Side-chain swaps in a minibinder for argininosuccinate synthase

The target is bacterial argininosuccinate synthase.

Target sequence: MSSPTSLTAKIARARRILRDMQSVIVAFSGGIDSSLVLKLAHDELGSQAVGITAVSPTFPASELDVARQTATEIGASHRIVTTDQLDIPEFIRNDAARCYHCKTDLYSLLRALREQHATHYIVDGTNTDDLGDDRPGLKAAREWGVRSPLLEAEFSKADIREAARELGLSNWNKPAAACLSSRVPRGITITRSILSRIERAEAALAREGFRHYRVRDHEDMARIELGADELARCLEGGRRERVAAALKQLGYQFITLDLEGYRQGGVSLPPGRSD

Starting binder: GRPLSPRELEEIRRDFERLMELARRYFTPDSLEILRRQYERFMRRDDDESATRFYFALIYFYERYKKRAREKGPDPELDRLFRRIMRRLRRRLR

In silico complex, binder last:
Amino acid sequence: MSSPTSLTAKIARARRILRDMQSVIVAFSGGIDSSLVLKLAHDELGSQAVGITAVSPTFPASELDVARQTATEIGASHRIVTTDQLDIPEFIRNDAARCYHCKTDLYSLLRALREQHATHYIVDGTNTDDLGDDRPGLKAAREWGVRSPLLEAEFSKADIREAARELGLSNWNKPAAACLSSRVPRGITITRSILSRIERAEAALAREGFRHYRVRDHEDMARIELGADELARCLEGGRRERVAAALKQLGYQFITLDLEGYRQGGVSLPPGRSD
Amino acid sequence: GRPLSPRELEEIRRDFERLMELARRYFTPDSLEILRRQYERFMRRDDDESATRFYFALIYFYERYKKRAREKGPDPELDRLFRRIMRRLRRRLR
């Protein structure tokens, strides 16, 4: 039986870390990690904590709705800024450094905003489970001096989920959302039209009630990944036909279901694999 | 903050149009359209939300301009226009 004192101690440590920062900008996506940081920062710092959501062609519109709702539930200051990674040649090349370039764009903006508001720190939602070998975004965060209170307080992903539930965050059980660029095969140029098509294809799956999904864009083929517990449901109740029709209307000629599925909580494929 | 007067909005309009002309050296048309949409929303509404989003968009483009100016050479007039519009919006948002 895990000790409630252990999670309680981690929460207290994260609160002390944030309190000592005096003022923060939270890189806030509406996912559970950044939501927990925003909640703790708001509790400790009040109006000296602000969540900033950068929206771009790679950021699904439905995720902005979640971010707004979550900030309102917390009672935190929340601001939205529009960005455009599609104007960054290094990003649209879509090589192994894609996430580094995306995070560099984000953190340079947040540093400029920090300076305009005389804010002491920028914080993100990085946790101990993010410390894998293949994390270009962590490199960017370190280069820009971004602090990671949950990592500093030794939160795992499981700790974050339980803390978010305990603190009453309605999104505590929400599946992780990644930027839409992850659905484009490595080496294929990322364009506005491709991202728009992916977003609309994923909206069609959401309308059918799926919770854990990705649509991987292979030009004329859509490769649908679903959570393992949702695979059979795709073939029932006329959903197969409705999904196929919707995706064909978006210009895909072949609609396929990936038998290996998608895994809740992150990636459906090993890092670096994309078709 | 409070809505800007018609005179103040006209000053922003003139500065922004010149800014967009000069910015073509540094940004694609598609990217500049993103900034234009935030500007147009602000000019129609002049509420705190639209002003904040336009202000933050200007900060984002100004940071990108500064990075690109190291490669392509600076444009002092463009720099002044960014800073002037951002200053007016900052005052509006107080």

All structures and binding changes here come from a model's prediction for each variant, and none is measured.

What happens when the binder takes F56M and R64I, both in helix 3? The predicted effect is strongly negative, and the model cannot place the binder reliably. F56 originally rests against the target's R79, V81 and L113, while R64 forms salt bridges with target D87 and D105. Losing either the ring or the charge could be costly. The starting design remains the baseline, the best design so far.

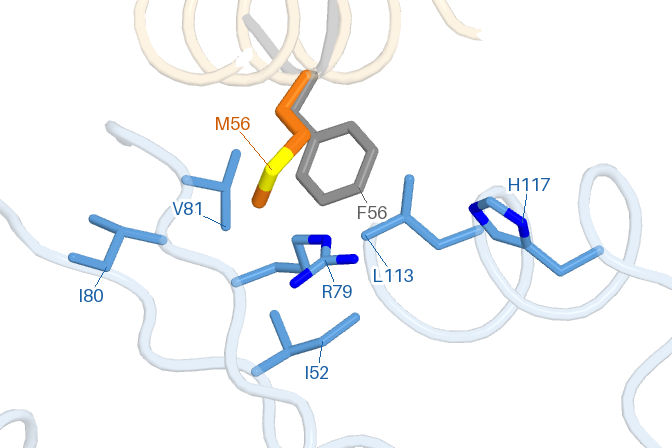
F56M overlaid on the baseline pose near target R79, V81 and L113, with the old side chain gray, the new one orange and the target blue. Here and below, any dashes link polar atoms that lie close in one sampled model; a bond that most other predictions lack is treated as absent in the text.

How does F56Q fare alongside R90Y in helix 4? This pair also has a strongly negative predicted effect, with no dependable bound structure. It removes the same ring, plus an arginine that hydrogen-bonds to target Q116, so the two losses cannot be separated.

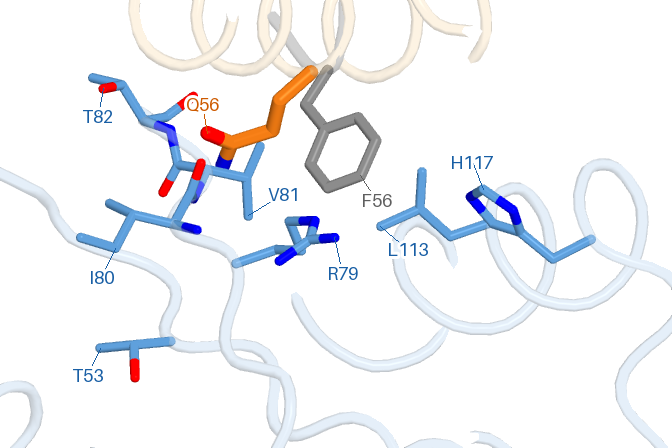
F56Q overlaid on the baseline pose near target R79, V81 and L113.

What about F56V with S31N in helix 2? Again the prediction is strongly negative, and the binder's position is uncertain. Valine may be too short to cover the ring's patch, and asparagine may disturb the hydrogen bond from S31 to target D84.

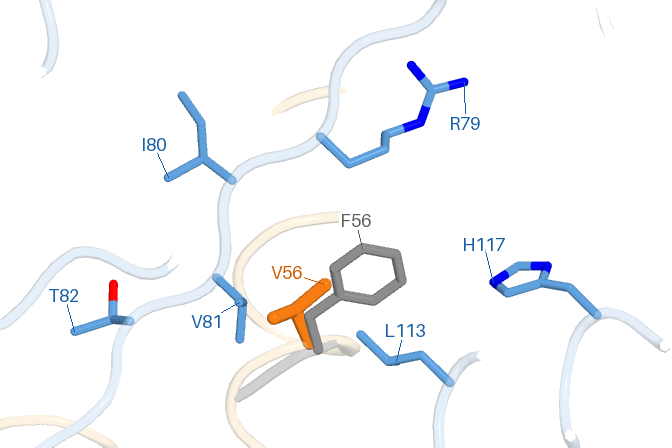
F56V overlaid on the baseline pose beside target V81, L113 and H117.

What do I34L in helix 2 and Y55L in helix 3 do? Their predicted effect is positive, and both join the baseline. L34 keeps the contacts with target T82 and D84 and adds P57, while L55 gives up a hydrogen bond to target Q116. Elsewhere, binder D30 gains a salt bridge to target R192, and binder R53 loses its hydrogen bond to T82. Leucine's shape may fit better at 34, but neither swap is tested alone.

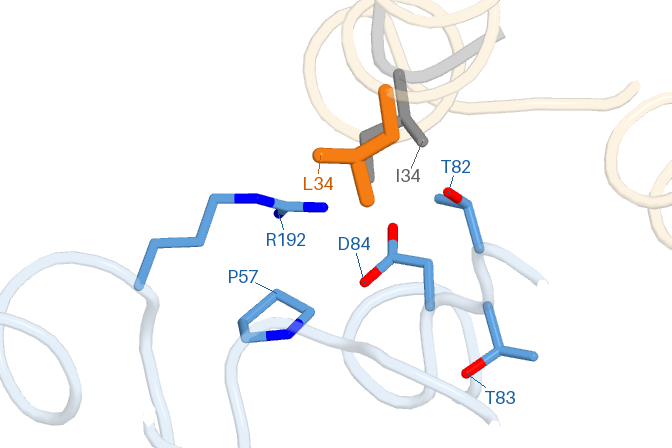
I34L beside target P57, T82 and D84.

How does the design respond to S31E with R53H in helix 3? The predicted effect is sharply negative, leaving no clear binding arrangement. Glutamate puts negative charge beside the target's acidic D84 and D87, which probably repel it. Histidine may also disturb the contact between binder position 53 and target I80.

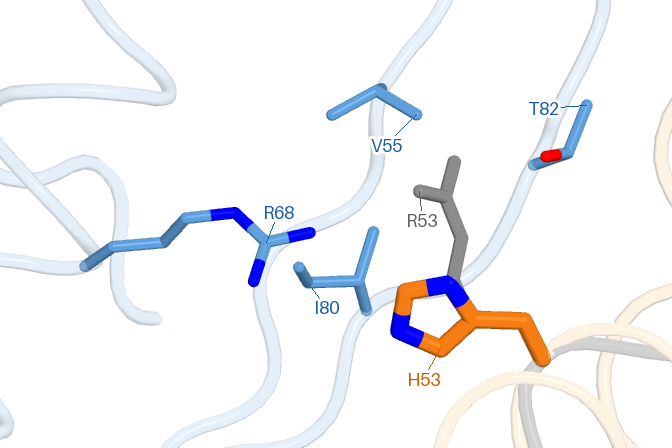
R53H overlaid on the baseline pose near target R68, I80 and T82.

What if helix 2 carries L34K and R41V? The result is a large negative predicted effect and an unreliable complex. Valine removes a positive charge near target R68, but any relief may be outweighed by placing charged lysine where leucine nestles against target P57, T82 and D84.

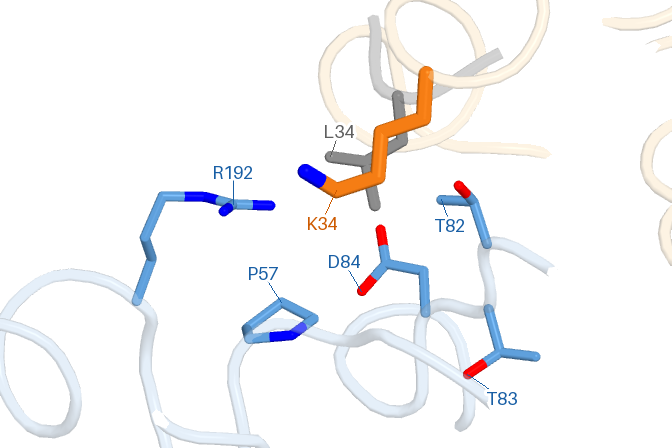
L34K beside target P57, T82 and D84.

What follows from R64K together with R87A in helix 4? The predicted effect is positive, so both swaps are carried forward. In the baseline, R64 bonds to the side chain and backbone of target D87, whereas K64 pairs with target D105. The shorter lysine may suit that partner. Binder position 87 has no lasting target contact before or after, though its swap could still contribute.

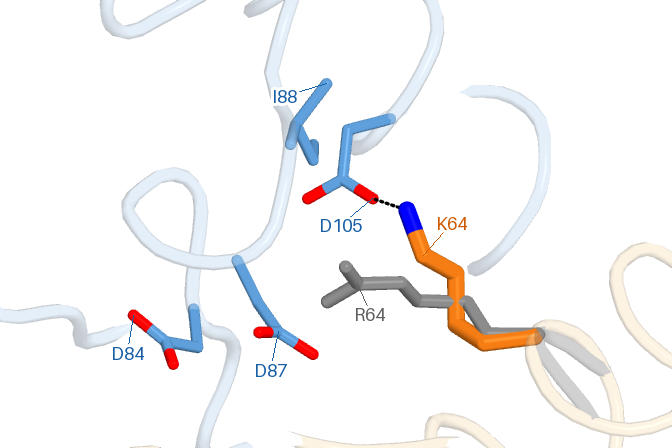
R64K among target D84, D87, I88 and D105.

Does R53M alone make a difference? The predicted effect is roughly neutral, and the baseline keeps R53. Methionine preserves the contact with target I80 while removing a like charge near target R68, suggesting that this repulsion costs little.

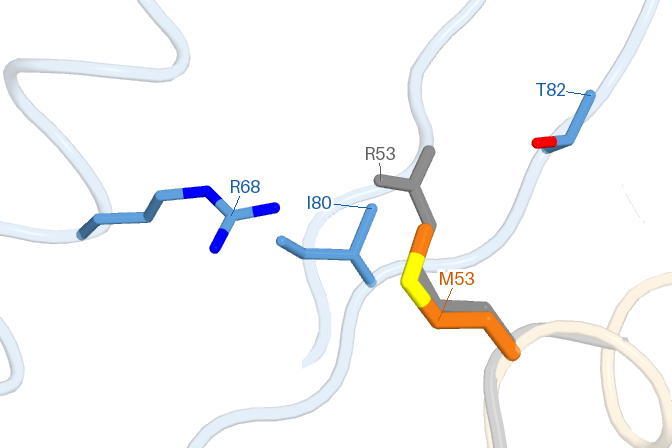
R53M near target R68, I80 and T82.

How do D30F in helix 2 and L55R fare? Together they have a strongly negative predicted effect. D30 only grazes target R192 in this baseline, while F30 lies against both R192 and P57. R55 turns a faint contact with target Q116 into a hydrogen bond, and binder T28 stops packing against target D87. These contacts do not readily explain so large a drop.

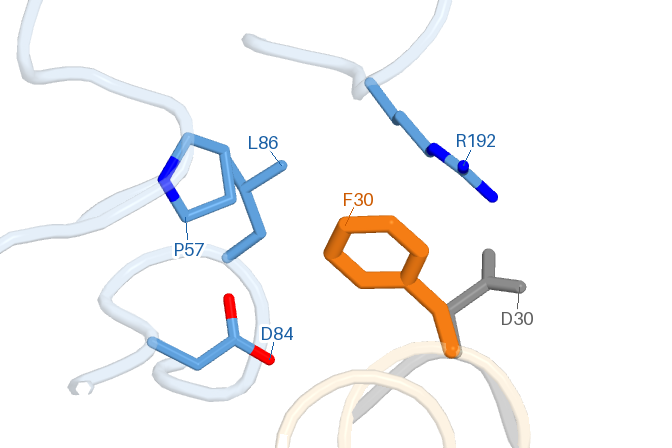
D30F near target P57 and R192.

What does L34W do by itself? Its predicted effect is strongly negative, with no trustworthy placement of the binder. Tryptophan is probably too bulky for the space leucine fills against target P57, T82 and D84.

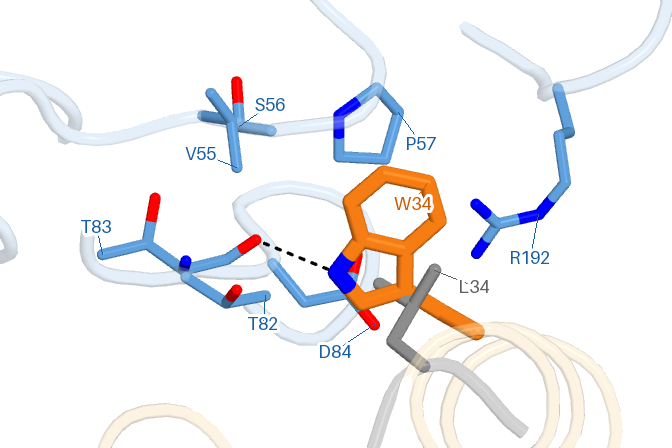
L34W among target P57, T82 and D84.

And L34R, paired with R68Y in the binder's helix 3? Here the predicted effect is negative. R34 adds a salt bridge to target D84 and hydrogen bonds to the backbone of V55 and T83, but approaches the target's positive R192. Y68 keeps a backbone hydrogen bond to target D87 and loses the salt bridge, while binder S31 switches its hydrogen bond from D84 to D87. The repulsion and lost bridge may outweigh the new bonds.

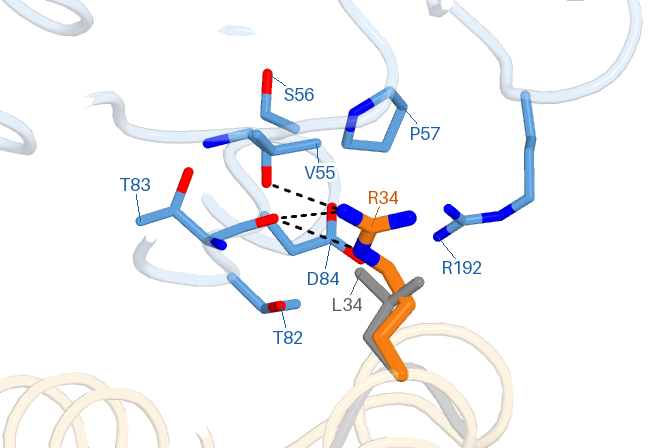
L34R near target V55, T83, D84 and R192.

What comes of R68G and R90P in the binder? The prediction is strongly negative, and the bound arrangement becomes doubtful. The arginines' contacts with target D87 and Q116, respectively, are taken away. Glycine and proline also tend to destabilize helices, so the fold itself may suffer.

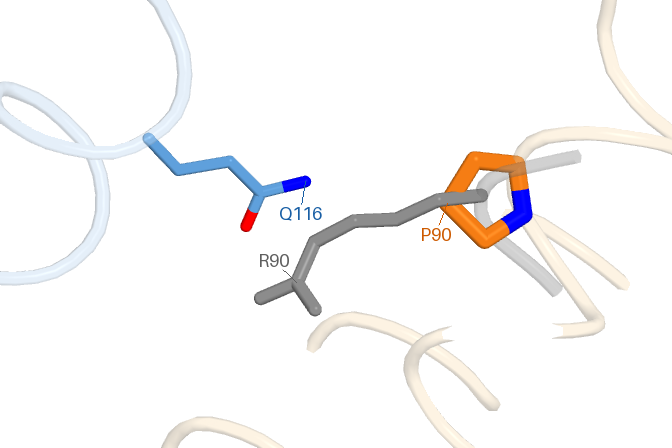
R90P overlaid on the baseline pose beside target Q116.

How does the loop swap T28S combine with L34A? This trial has a large negative predicted effect and yields no convincing complex. T28 touches and hydrogen-bonds to target D87, and serine keeps its hydroxyl but lacks its methyl group. Alanine likely leaves a gap where leucine meets target P57, T82 and D84.

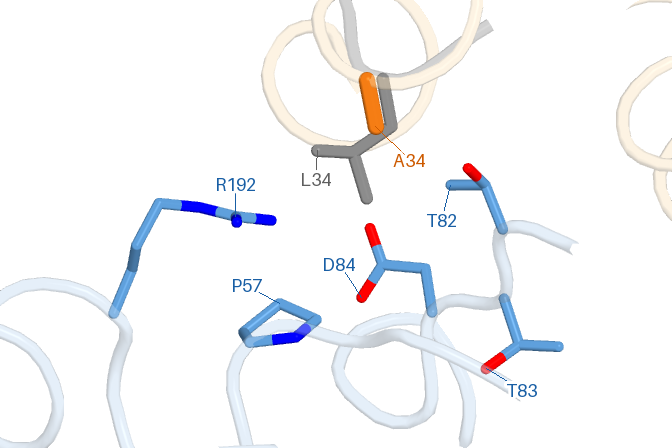
L34A beside target P57, T82 and D84.

Does I59V in helix 3 change anything? The predicted effect is about neutral, so I59 stays. Both side chains reach target L113, and this contact appears to tolerate one carbon fewer.

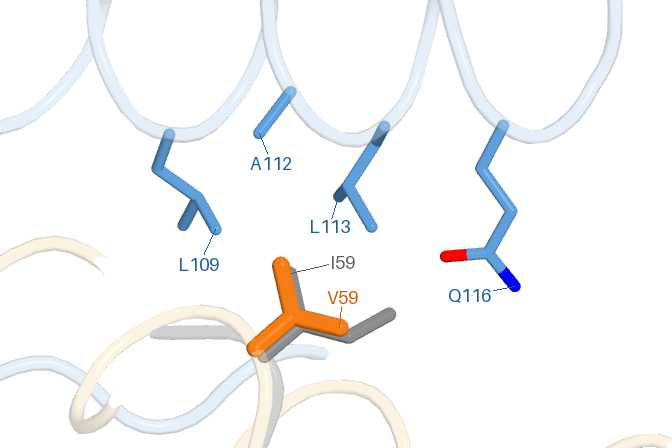
I59V near target L109, A112, L113 and Q116.

What happens with F56W and the loop swap F27R? A strongly negative predicted effect follows, with the docking left uncertain. F27 only brushes target D87, whereas F56 sits among target R79, V81, L113 and H117. The larger ring may crowd that site, though F27R could also disturb the binder's fold.

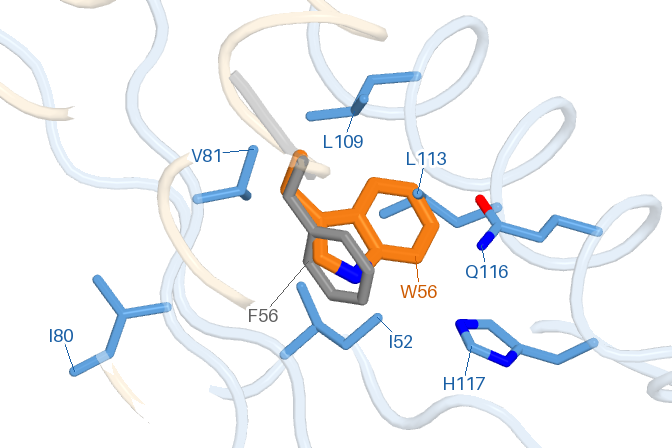
F56W overlaid on the baseline pose near target V81, L113 and H117.

What does F56Q do on its own? The predicted effect is strongly negative. Glutamine still touches target V81 but loses R79, L113 and H117. A flexible polar chain apparently cannot replace the ring's broad packing surface.

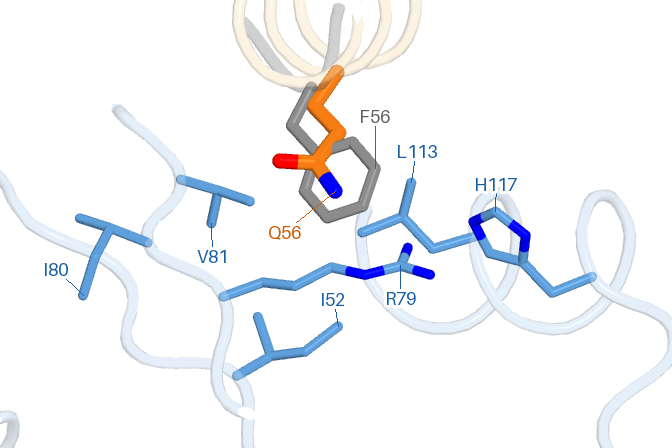
F56Q among target R79, V81, L113 and H117.

How does F56Y compare with the baseline? Its predicted effect is positive, and the swap is kept. Tyrosine retains the ring's contacts with target R79, V81, L113 and H117 and adds a hydrogen bond to H117. With no other swap involved, the added hydroxyl is the likely source of the gain.

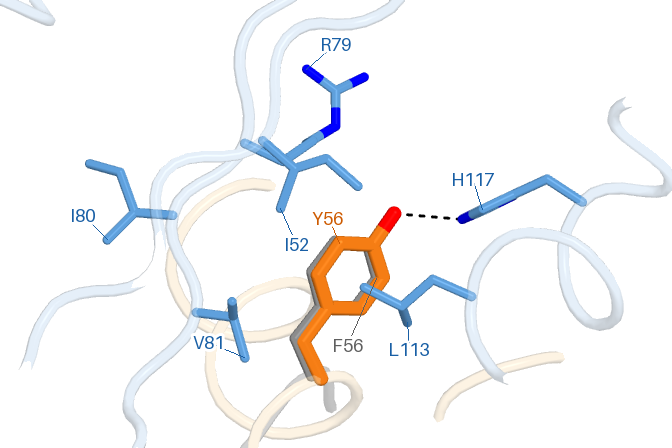
F56Y among target R79, V81, L113 and H117.

The best design overall carries I34L, Y55L, F56Y, R64K and R87A. Its interface is modelled with confidence, and its predicted binding is far better than that of the starting design.

Final binder: GRPLSPRELEEIRRDFERLMELARRYFTPDSLELLRRQYERFMRRDDDESATRFLYALIYFYEKYKKRAREKGPDPELDRLFRRIMARLRRRLR

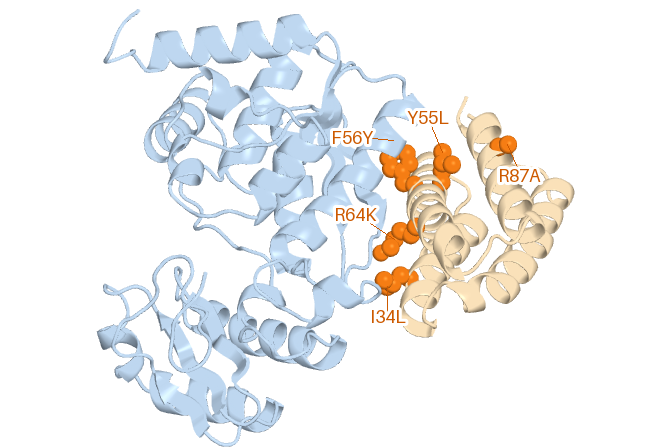
The final complex, with the target pale blue, the binder pale orange and the side chains that differ from the start as orange spheres.

For this target, the predictions favor a single aromatic ring at binder position 56, preferably tyrosine, and a medium-sized hydrophobic side chain such as leucine at 34. Positive side chains suit the target's acidic patch, with binder K64 facing D105 and binder R68 facing D87. The binder's small hydroxyl residues T28 and S31 bond to target D87 and D84, and its R90 reaches Q116, although the evidence for these polar and charged positions comes from paired swaps. Binder Y60, never varied, packs against the target and hydrogen-bonds to D84 and D105. Positions 53 and 59 tolerate modest changes that keep their packing.

The predictions disfavor glutamine at 56 and tryptophan at 34. Paired swaps also caution against other departures from a single ring at 56, tiny or positively charged residues at 34, an acid at 31, and helix breakers at 68 and 90.